# Nanobody variants against a bacterial CYTH domain-containing protein

Target, a bacterial CYTH domain-containing protein: MPNIEIKAHCPDLANATVIAKHVATKHLGMDHQIDTYFRTPNGRLKLRESSLSGAMLIPYIRSNISGPKKSDYALLRTDDPALSKRLLSEILGIETIVEKHRDIYLAGNVRIHLDNVKGLGTFMEFEAVYQNMDDESTEHKKVHELIKTFGLQEADLIQGSYRELSTATTTS

Starting nanobody, numbered sequentially like the target: QLQLVESGGGLVQAGGSMRLSCAASRNIWLLEMGWHRQAPGKQRELVAKIILFGIRYADSVKGRFTISRDNTKNTVYLQMNSLKVEDTAVYYCAAHDFTTEEDYWGQGTQVTVSS

Predicted structure:
Amino acid sequence: MPNIEIKAHCPDLANATVIAKHVATKHLGMDHQIDTYFRTPNGRLKLRESSLSGAMLIPYIRSNISGPKKSDYALLRTDDPALSKRLLSEILGIETIVEKHRDIYLAGNVRIHLDNVKGLGTFMEFEAVYQNMDDESTEHKKVHELIKTFGLQEADLIQGSYRELSTATTTS
Amino acid sequence: QLQLVESGGGLVQAGGSMRLSCAASRNIWLLEMGWHRQAPGKQRELVAKIILFGIRYADSVKGRFTISRDNTKNTVYLQMNSLKVEDTAVYYCAAHDFTTEEDYWGQGTQVTVSS
Repeated sequence: MPNIEIKAHCPDLANATVIAKHVATKHLGMDHQIDTYFRTPNGRLKLRESSLSGAMLIPYIRSNISGPKKSDYALLRTDDPALSKRLLSEILGIETIVEKHRDIYLAGNVRIHLDNVKGLGTFMEFEAVYQNMDDESTEHKKVHELIKTFGLQEADLIQGSYRELSTATTTS
Repeated sequence: QLQLVESGGGLVQAGGSMRLSCAASRNIWLLEMGWHRQAPGKQRELVAKIILFGIRYADSVKGRFTISRDNTKNTVYLQMNSLKVEDTAVYYCAAHDFTTEEDYWGQGTQVTVSS
């Protein structure tokens, strides 16, 4: 499903939490996520272990080379996450592990993530998922209003995933 | 109000390169900025647009044209490489503010690619 998302540094999570509570229509709660990224010749494969939703294998294809980001992905539930993690780690190898505590709010259909990412710092994300391409302009408007409401500046915005930020830090 | 002023157009031989600039009268970092073109007898078409980190190109220019912005100068650029005769058009800078739903257009700059 198409989505519009942004990621930003958020050094003051306490203030961001106050704003999120003010704009949110629902609080989903704190999620402890451990994402294990496996080495693959093409695309990405991760196992997400989530305290709120359990474990899922998430294969996806990057398409950012030729224009706006669009990800083809699947959510594959596994009956035995520990075994899946061990076997996939041995078969493929581990590229990196990203561990975070994510506080999740909804402002309508827009997900607001307030993240404390182990070893990387504190961040914020907005994600607007939509079903109909005719809705894209409306979803852009929602995300832009949230950017203004949270007082984000251009310098706060990040291009890239936590995976990319994690690997850059560890390769020094 | 937002004013957009294009520059950099002119005559260039096929295979050549040209860089267009669009100067904005105020800060553009939250605006969707873009380039459109209109060839004689054709409808105006999107060439490229940029919003935050998202970039989209028309299929006919992918790999040859690059859109970029310098928000400290309130300026958007279109680098055009490997130019073809069919790239001949008036090129327009455009801006869209999603929060006000307002559109802004420059007056255009002529690009002519000779064989």

Every structure and binding effect described here was predicted by computation rather than measured.

1. Glutamate in place of Thr99 and aspartate in place of Glu101, both in the binder's CDR3, were computed to be neutral. Glu99 traded threonine's hydrogen bond to target Lys148 for a salt bridge but lost contact with target His144, while Asp101 kept the salt bridge to target Lys141. The extra charge pair brought no apparent net gain, and the start remained the working design.

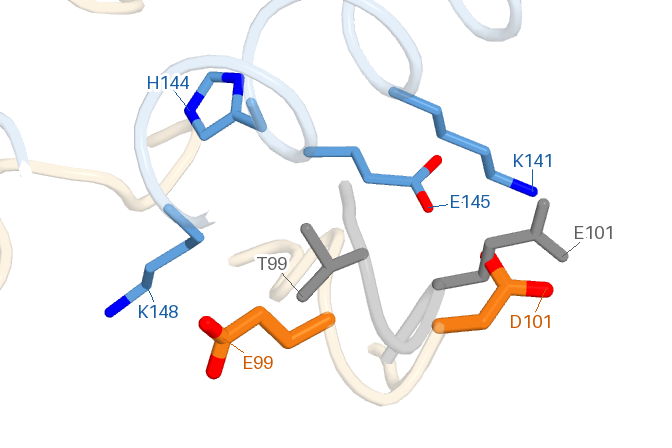
Glutamate for Thr99 and aspartate for Glu101 near target Lys141 and Lys148, with old side chains gray, new ones orange and target residues blue. Throughout, dashed lines are the polar contacts of just the one model drawn; the text follows the consensus of the predictions, so the two can differ.

2. Tyrosine in place of Ile51 (CDR2) with glutamine in place of Phe98 (CDR3) was computed to be strongly unfavorable. Both original residues lay against target His140 and His144, and the candidate had no reliable binding pose. More polar side chains may have covered these rings poorly, though neither change was isolated.

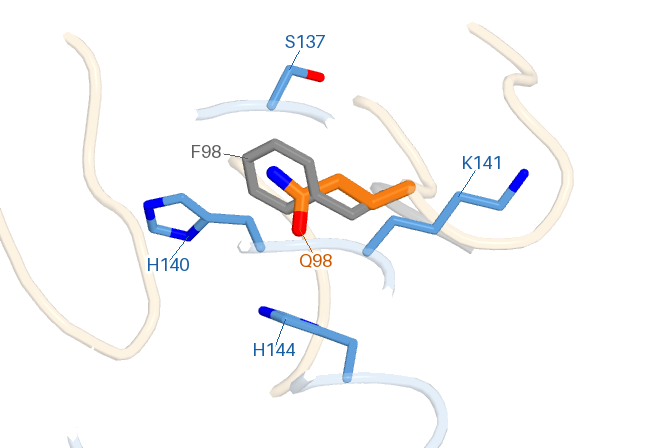
Glutamine for Phe98, with target Ser137, His140, Lys141 and His144.

3. A candidate with glycine in place of Leu30 (CDR1) and tyrosine in place of Ile55 (CDR2) was computed to be highly unfavorable. Leu30 had nestled against target His144, Ile147 and Lys148, its backbone hydrogen-bonded to the histidine, whereas Ile55 only grazed target Pro68. No dependable complex emerged. Removing leucine's side chain is a plausible cause, but the bulky tyrosine may have contributed.

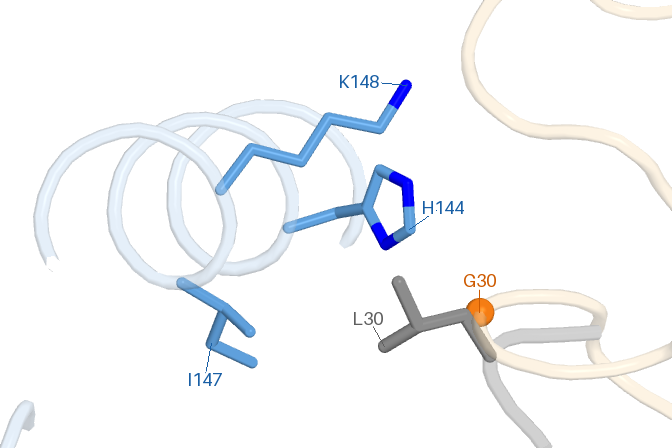
Glycine for Leu30, beside target His144, Ile147 and Lys148.

4. Isoleucine in place of Trp29 (CDR1) plus leucine in place of Arg56 (CDR2) was computed to be unfavorable by a wide margin. The tryptophan had covered target Gln153, Glu154 and Leu157, and the arginine had formed a salt bridge with target Glu136. With a broad ring and a charge removed together, the nanobody could not be placed with confidence.

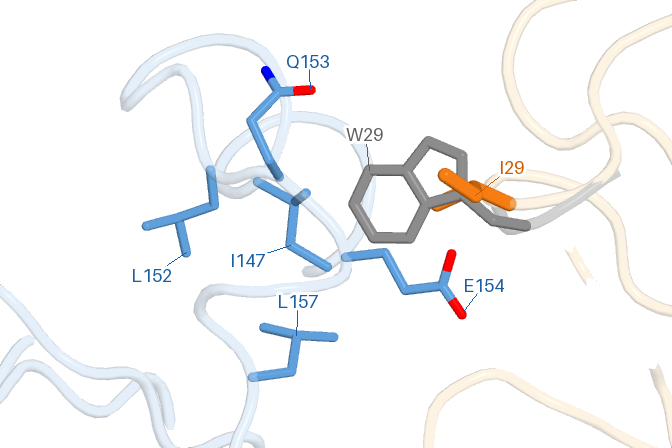
Isoleucine for Trp29, laid onto the working design's pose near target Gln153, Glu154 and Leu157.

5. Histidine in place of both Trp29 and Arg56 was computed to be strongly unfavorable. The binding geometry was uncertain. Histidine is smaller than tryptophan and mostly uncharged at neutral pH, so it probably replaced neither the packing around target Leu157 nor the pairing with target Glu136.

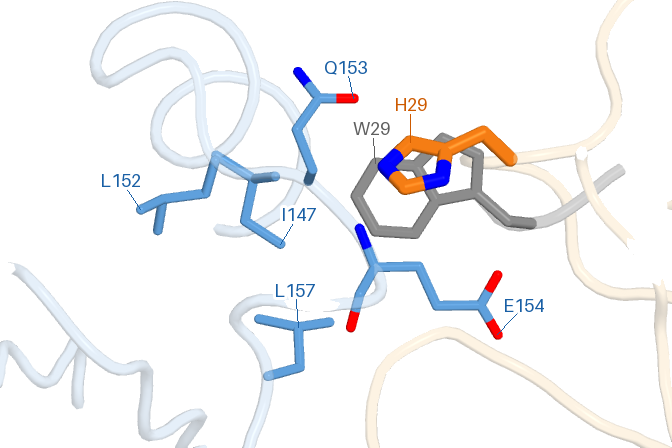
Histidine for Trp29, with target Gln153, Glu154 and Leu157.

6. On its own, leucine in place of Phe98 was computed to be very unfavorable. The phenyl ring had rested along a target helix at Ser137, His140, Lys141 and His144, and leucine gave no convincing pose. Hydrophobicity alone seemed insufficient where a flat ring could meet the histidines.

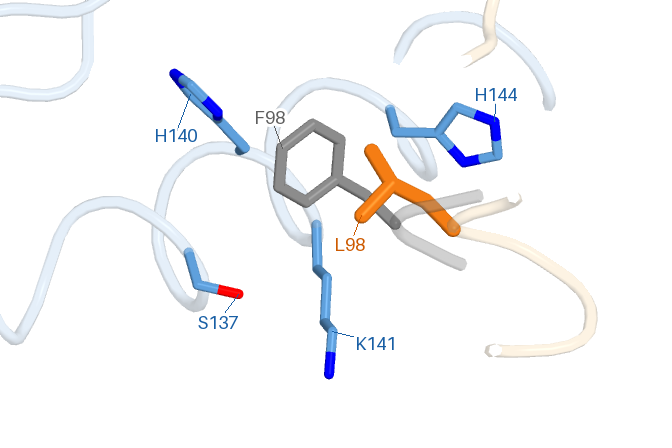
Leucine for Phe98, alongside target Ser137, His140, Lys141 and His144.

7. Phenylalanine in place of Ile51 with tyrosine in place of Phe98 was computed to be favorable. Phe51 touched target His140, and Tyr98 kept a ring against target His140, Lys141 and His144. Nearby, binder Leu52 reached target Leu157, and binder Phe53 moved from target Ile158 and Gln159 to Ile4 and Ile6. This hydrophobic repacking may explain the gain, and both changes entered the working design.

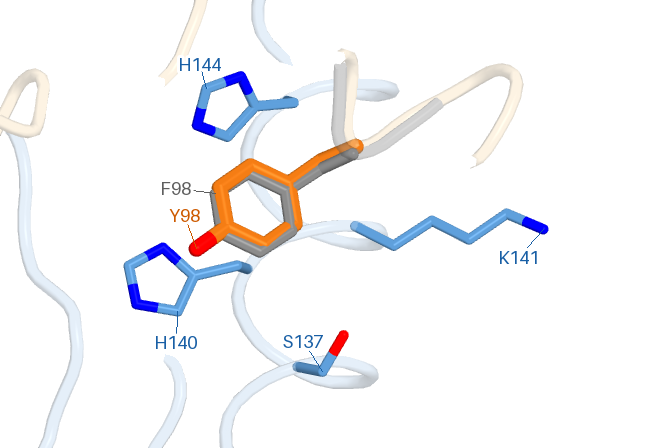
Tyrosine for Phe98, near target Ser137, His140, Lys141 and His144.

8. In CDR2, valine in place of Leu52 and proline in place of Arg56 were computed to be strongly unfavorable. The old residues had contacted target Leu157 and Glu136, respectively, and the new ones could not be reliably positioned. Valine's shorter reach, the missing charge or proline's constrained backbone could each have mattered.

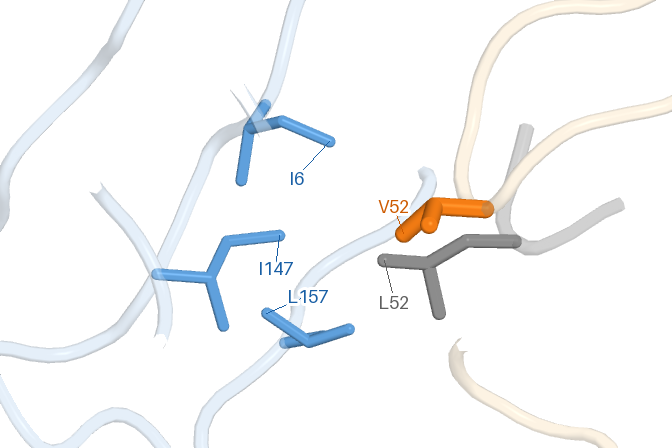
Valine for Leu52, with target Ile6, Ile147 and Leu157.

9. Lysine in place of Phe53 (CDR2) was computed to be favorable and joined the working design. The ring had lain against target Ile4, Ile6, His140, Val143 and His144; lysine instead hydrogen-bonded to the target backbone at Ile158 and Gln159. The pose shifted, adding hydrogen bonds from binder Asn27 to target Glu154 and binder Glu32 to target His140, plus a salt bridge from binder Lys49 to target Glu136. These polar gains apparently outweighed contacts lost by binder Leu30 and Leu52, including the backbone bond to target His144.

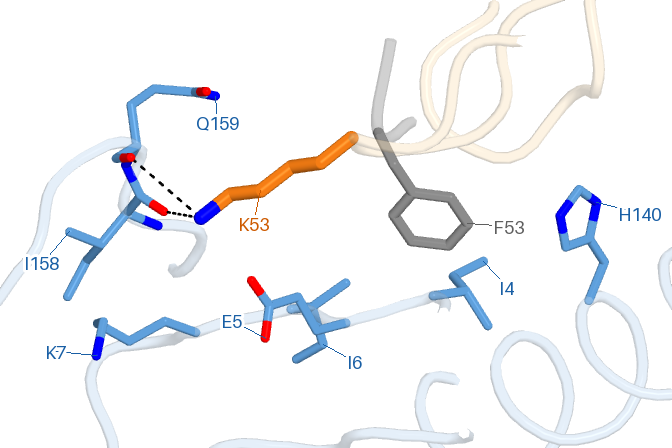
Lysine for Phe53, among target Ile4, Ile6, His140, Ile158 and Gln159.

10. With glutamine in place of Tyr98, the candidate was computed to be highly unfavorable. Tyrosine had spanned the target helix from Ser137 to His144 and hydrogen-bonded to its His140. Glutamine can also form hydrogen bonds, yet it yielded no trustworthy pose, again suggesting that the ring mattered.

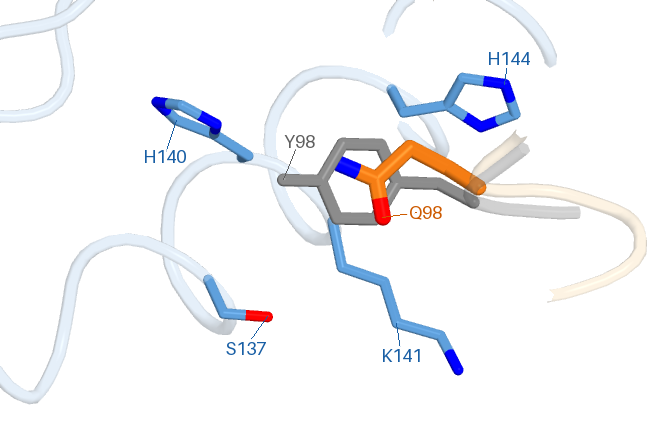
Glutamine for Tyr98, beside target Ser137, His140, Lys141 and His144.

11. Aspartate in place of Asn27 (CDR1) was computed to make little difference and was not kept. The hydrogen bond to target Glu154 disappeared with no stable contact replacing it, so that bond was probably dispensable.

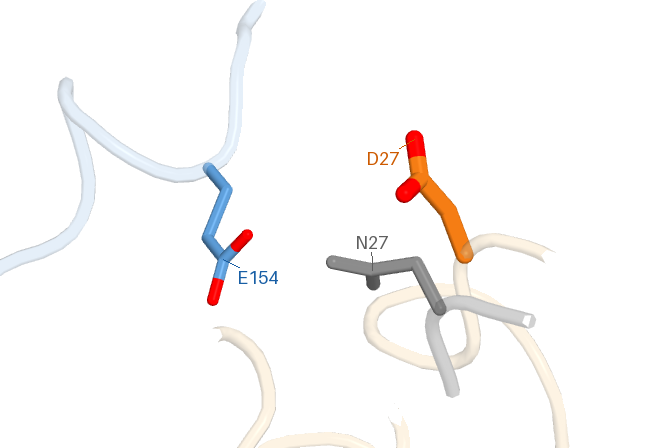
Aspartate for Asn27, with target Glu154.

12. Asparagine in place of Phe51 was computed to be strongly unfavorable. Phenylalanine had bridged the target's strand residue Ile4 and its helical His140 and His144. A short polar amide presumably could not fill that space, and the complex was left poorly defined.

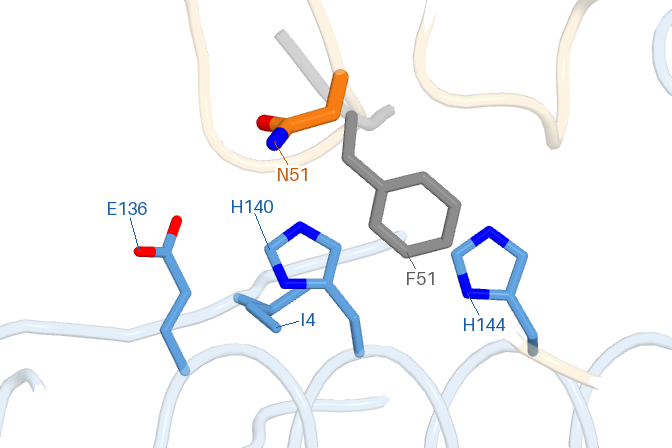
Asparagine for Phe51, near target Ile4, Glu136, His140 and His144.

13. A single change, leucine in place of Trp29, was computed to be very unfavorable. The indole had stretched across target Ile147, Gln153, Glu154 and Leu157, and no credible pose remained without it. Since binder Arg56 was intact this time, the result pointed to a need for tryptophan's broad surface.

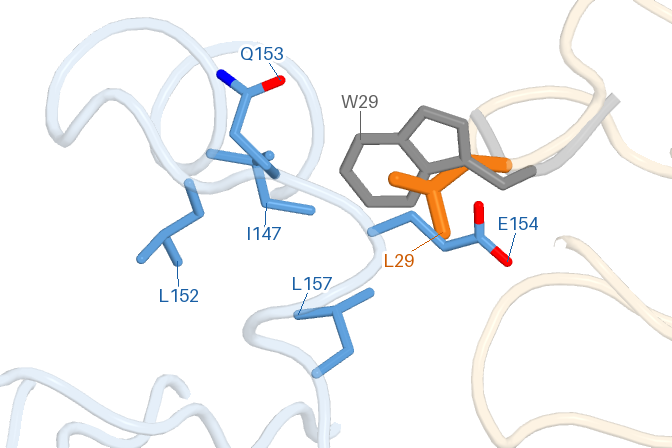
Leucine for Trp29, with target Ile147, Gln153, Glu154 and Leu157.

14. Threonine in place of Leu30 was computed to be unfavorable by a large margin. Leucine had sat against target His144 and Ile147, but the shorter, more polar threonine only brushed the histidine. Binder Phe51 also lost that histidine, and a new contact between binder Trp29 and target Leu152 evidently did not compensate.

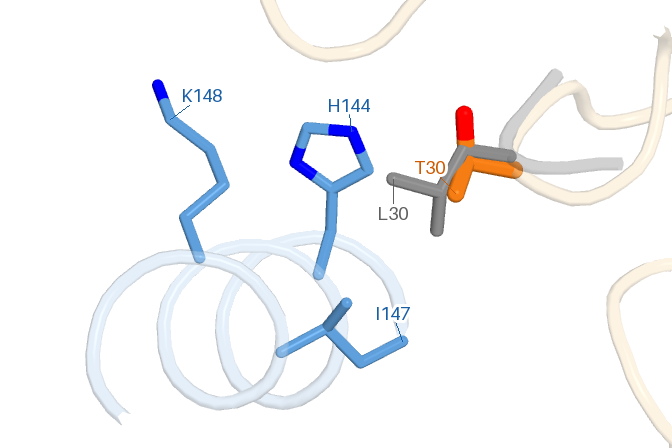
Threonine for Leu30, beside target His144, Ile147 and Lys148.

15. Together, histidine in place of Gly54 (CDR2) and serine in place of Thr99 were computed to be favorable. Where glycine had made no lasting contact, His54 leaned on target Ile4 and hydrogen-bonded to the backbone of target Glu5. Ser99 preserved threonine's hydrogen bonds to target His144 and Lys148, while binder Asn27 let go of target Glu154. The new strand contacts offer a possible explanation, but the changes were not separated, and both were carried forward.

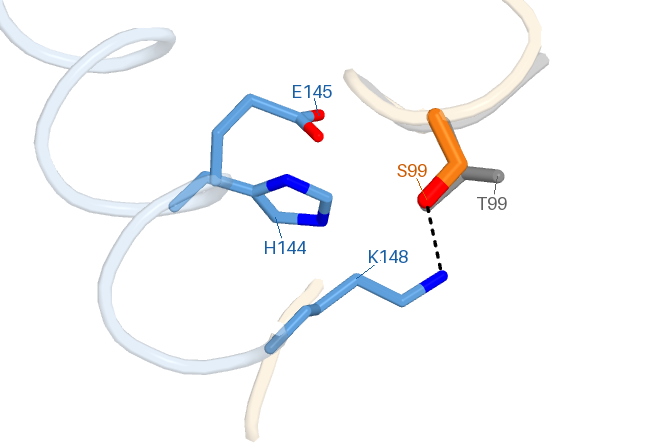
Serine for Thr99, near target His144, Glu145 and Lys148.

16. Asparagine in place of Tyr57 (CDR2) was computed to be neutral. Packing against Gly67 in a target loop gave way to a hydrogen bond with its neighbor Ser66, seemingly an even trade. The working design kept tyrosine.

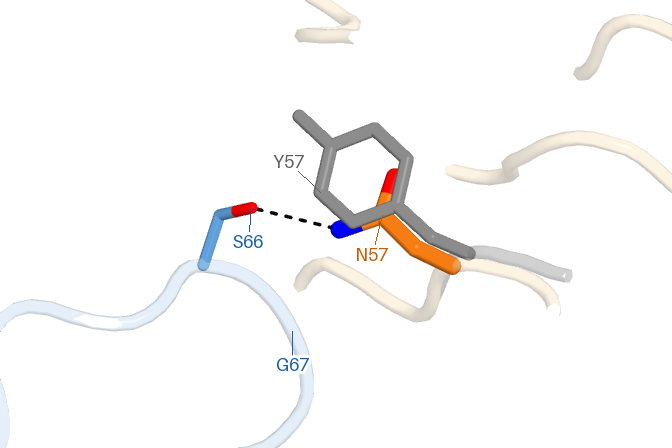
Asparagine for Tyr57, with target Ser66 and Gly67.

17. Threonine in place of Ile55 with phenylalanine in place of Tyr98 was computed to have little effect, and neither was adopted. Position 55 lost only a glancing contact with target Pro68, and Phe98 still met target His140, Lys141 and His144. Binder Glu32 lost its bond to target His140, and binder Leu52 parted from target Ile6, without evident cost. Tyrosine's hydroxyl therefore looked optional.

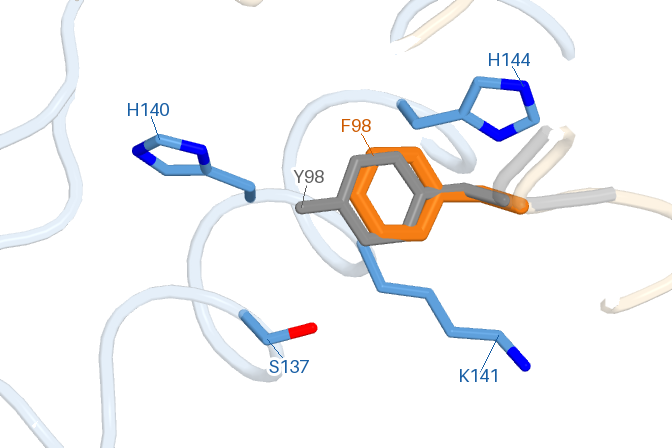
Phenylalanine for Tyr98, alongside target Ser137, His140, Lys141 and His144.

The best design overall was candidate 15, computed to be far more favorable than the start. It carried Phe51, Lys53, His54, Tyr98 and Ser99, and its interface was predicted with confidence.

Final sequence: QLQLVESGGGLVQAGGSMRLSCAASRNIWLLEMGWHRQAPGKQRELVAKIFLKHIRYADSVKGRFTISRDNTKNTVYLQMNSLKVEDTAVYYCAAHDYSTEEDYWGQGTQVTVSS

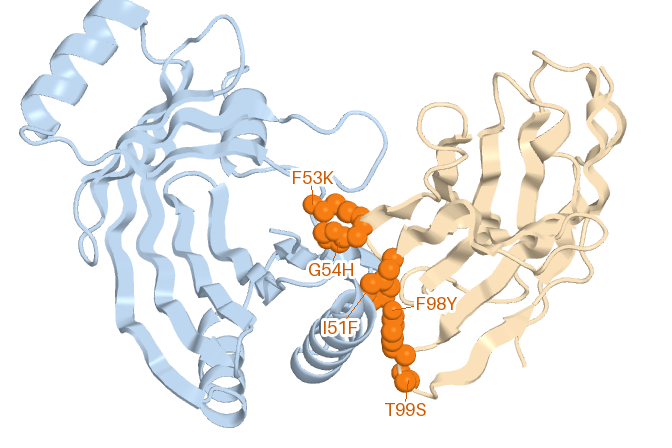
The whole final complex, with the target pale blue, the binder pale orange and side chains that differ from the start as orange spheres.

Against this target, the predictions favor a binder that covers the helix bearing His140, His144 and Ile147 with large, mostly nonpolar side chains. That means phenylalanine or tyrosine at binder position 98, a hydrophobe such as phenylalanine at 51, leucine at 30, and tryptophan at 29 reaching toward target Leu157.

Around this core they favor polar partners: binder Lys49 and Arg56 for target Glu136, an acid at 101 for target Lys141, and a small hydroxyl side chain at 99 for target His144 and Lys148. Histidine at 54 adds contact with the target's strand. Lysine is preferred to phenylalanine at 53, perhaps through its effect on the pose, since its own contacts were not evident in the final complex.

Binder positions 27 and 57 appear tolerant. The changes to avoid are smaller side chains at 29 or 30, a small polar one at 51, and loss of the ring at 98. Replacing Arg56 also looks risky, although it was never changed alone.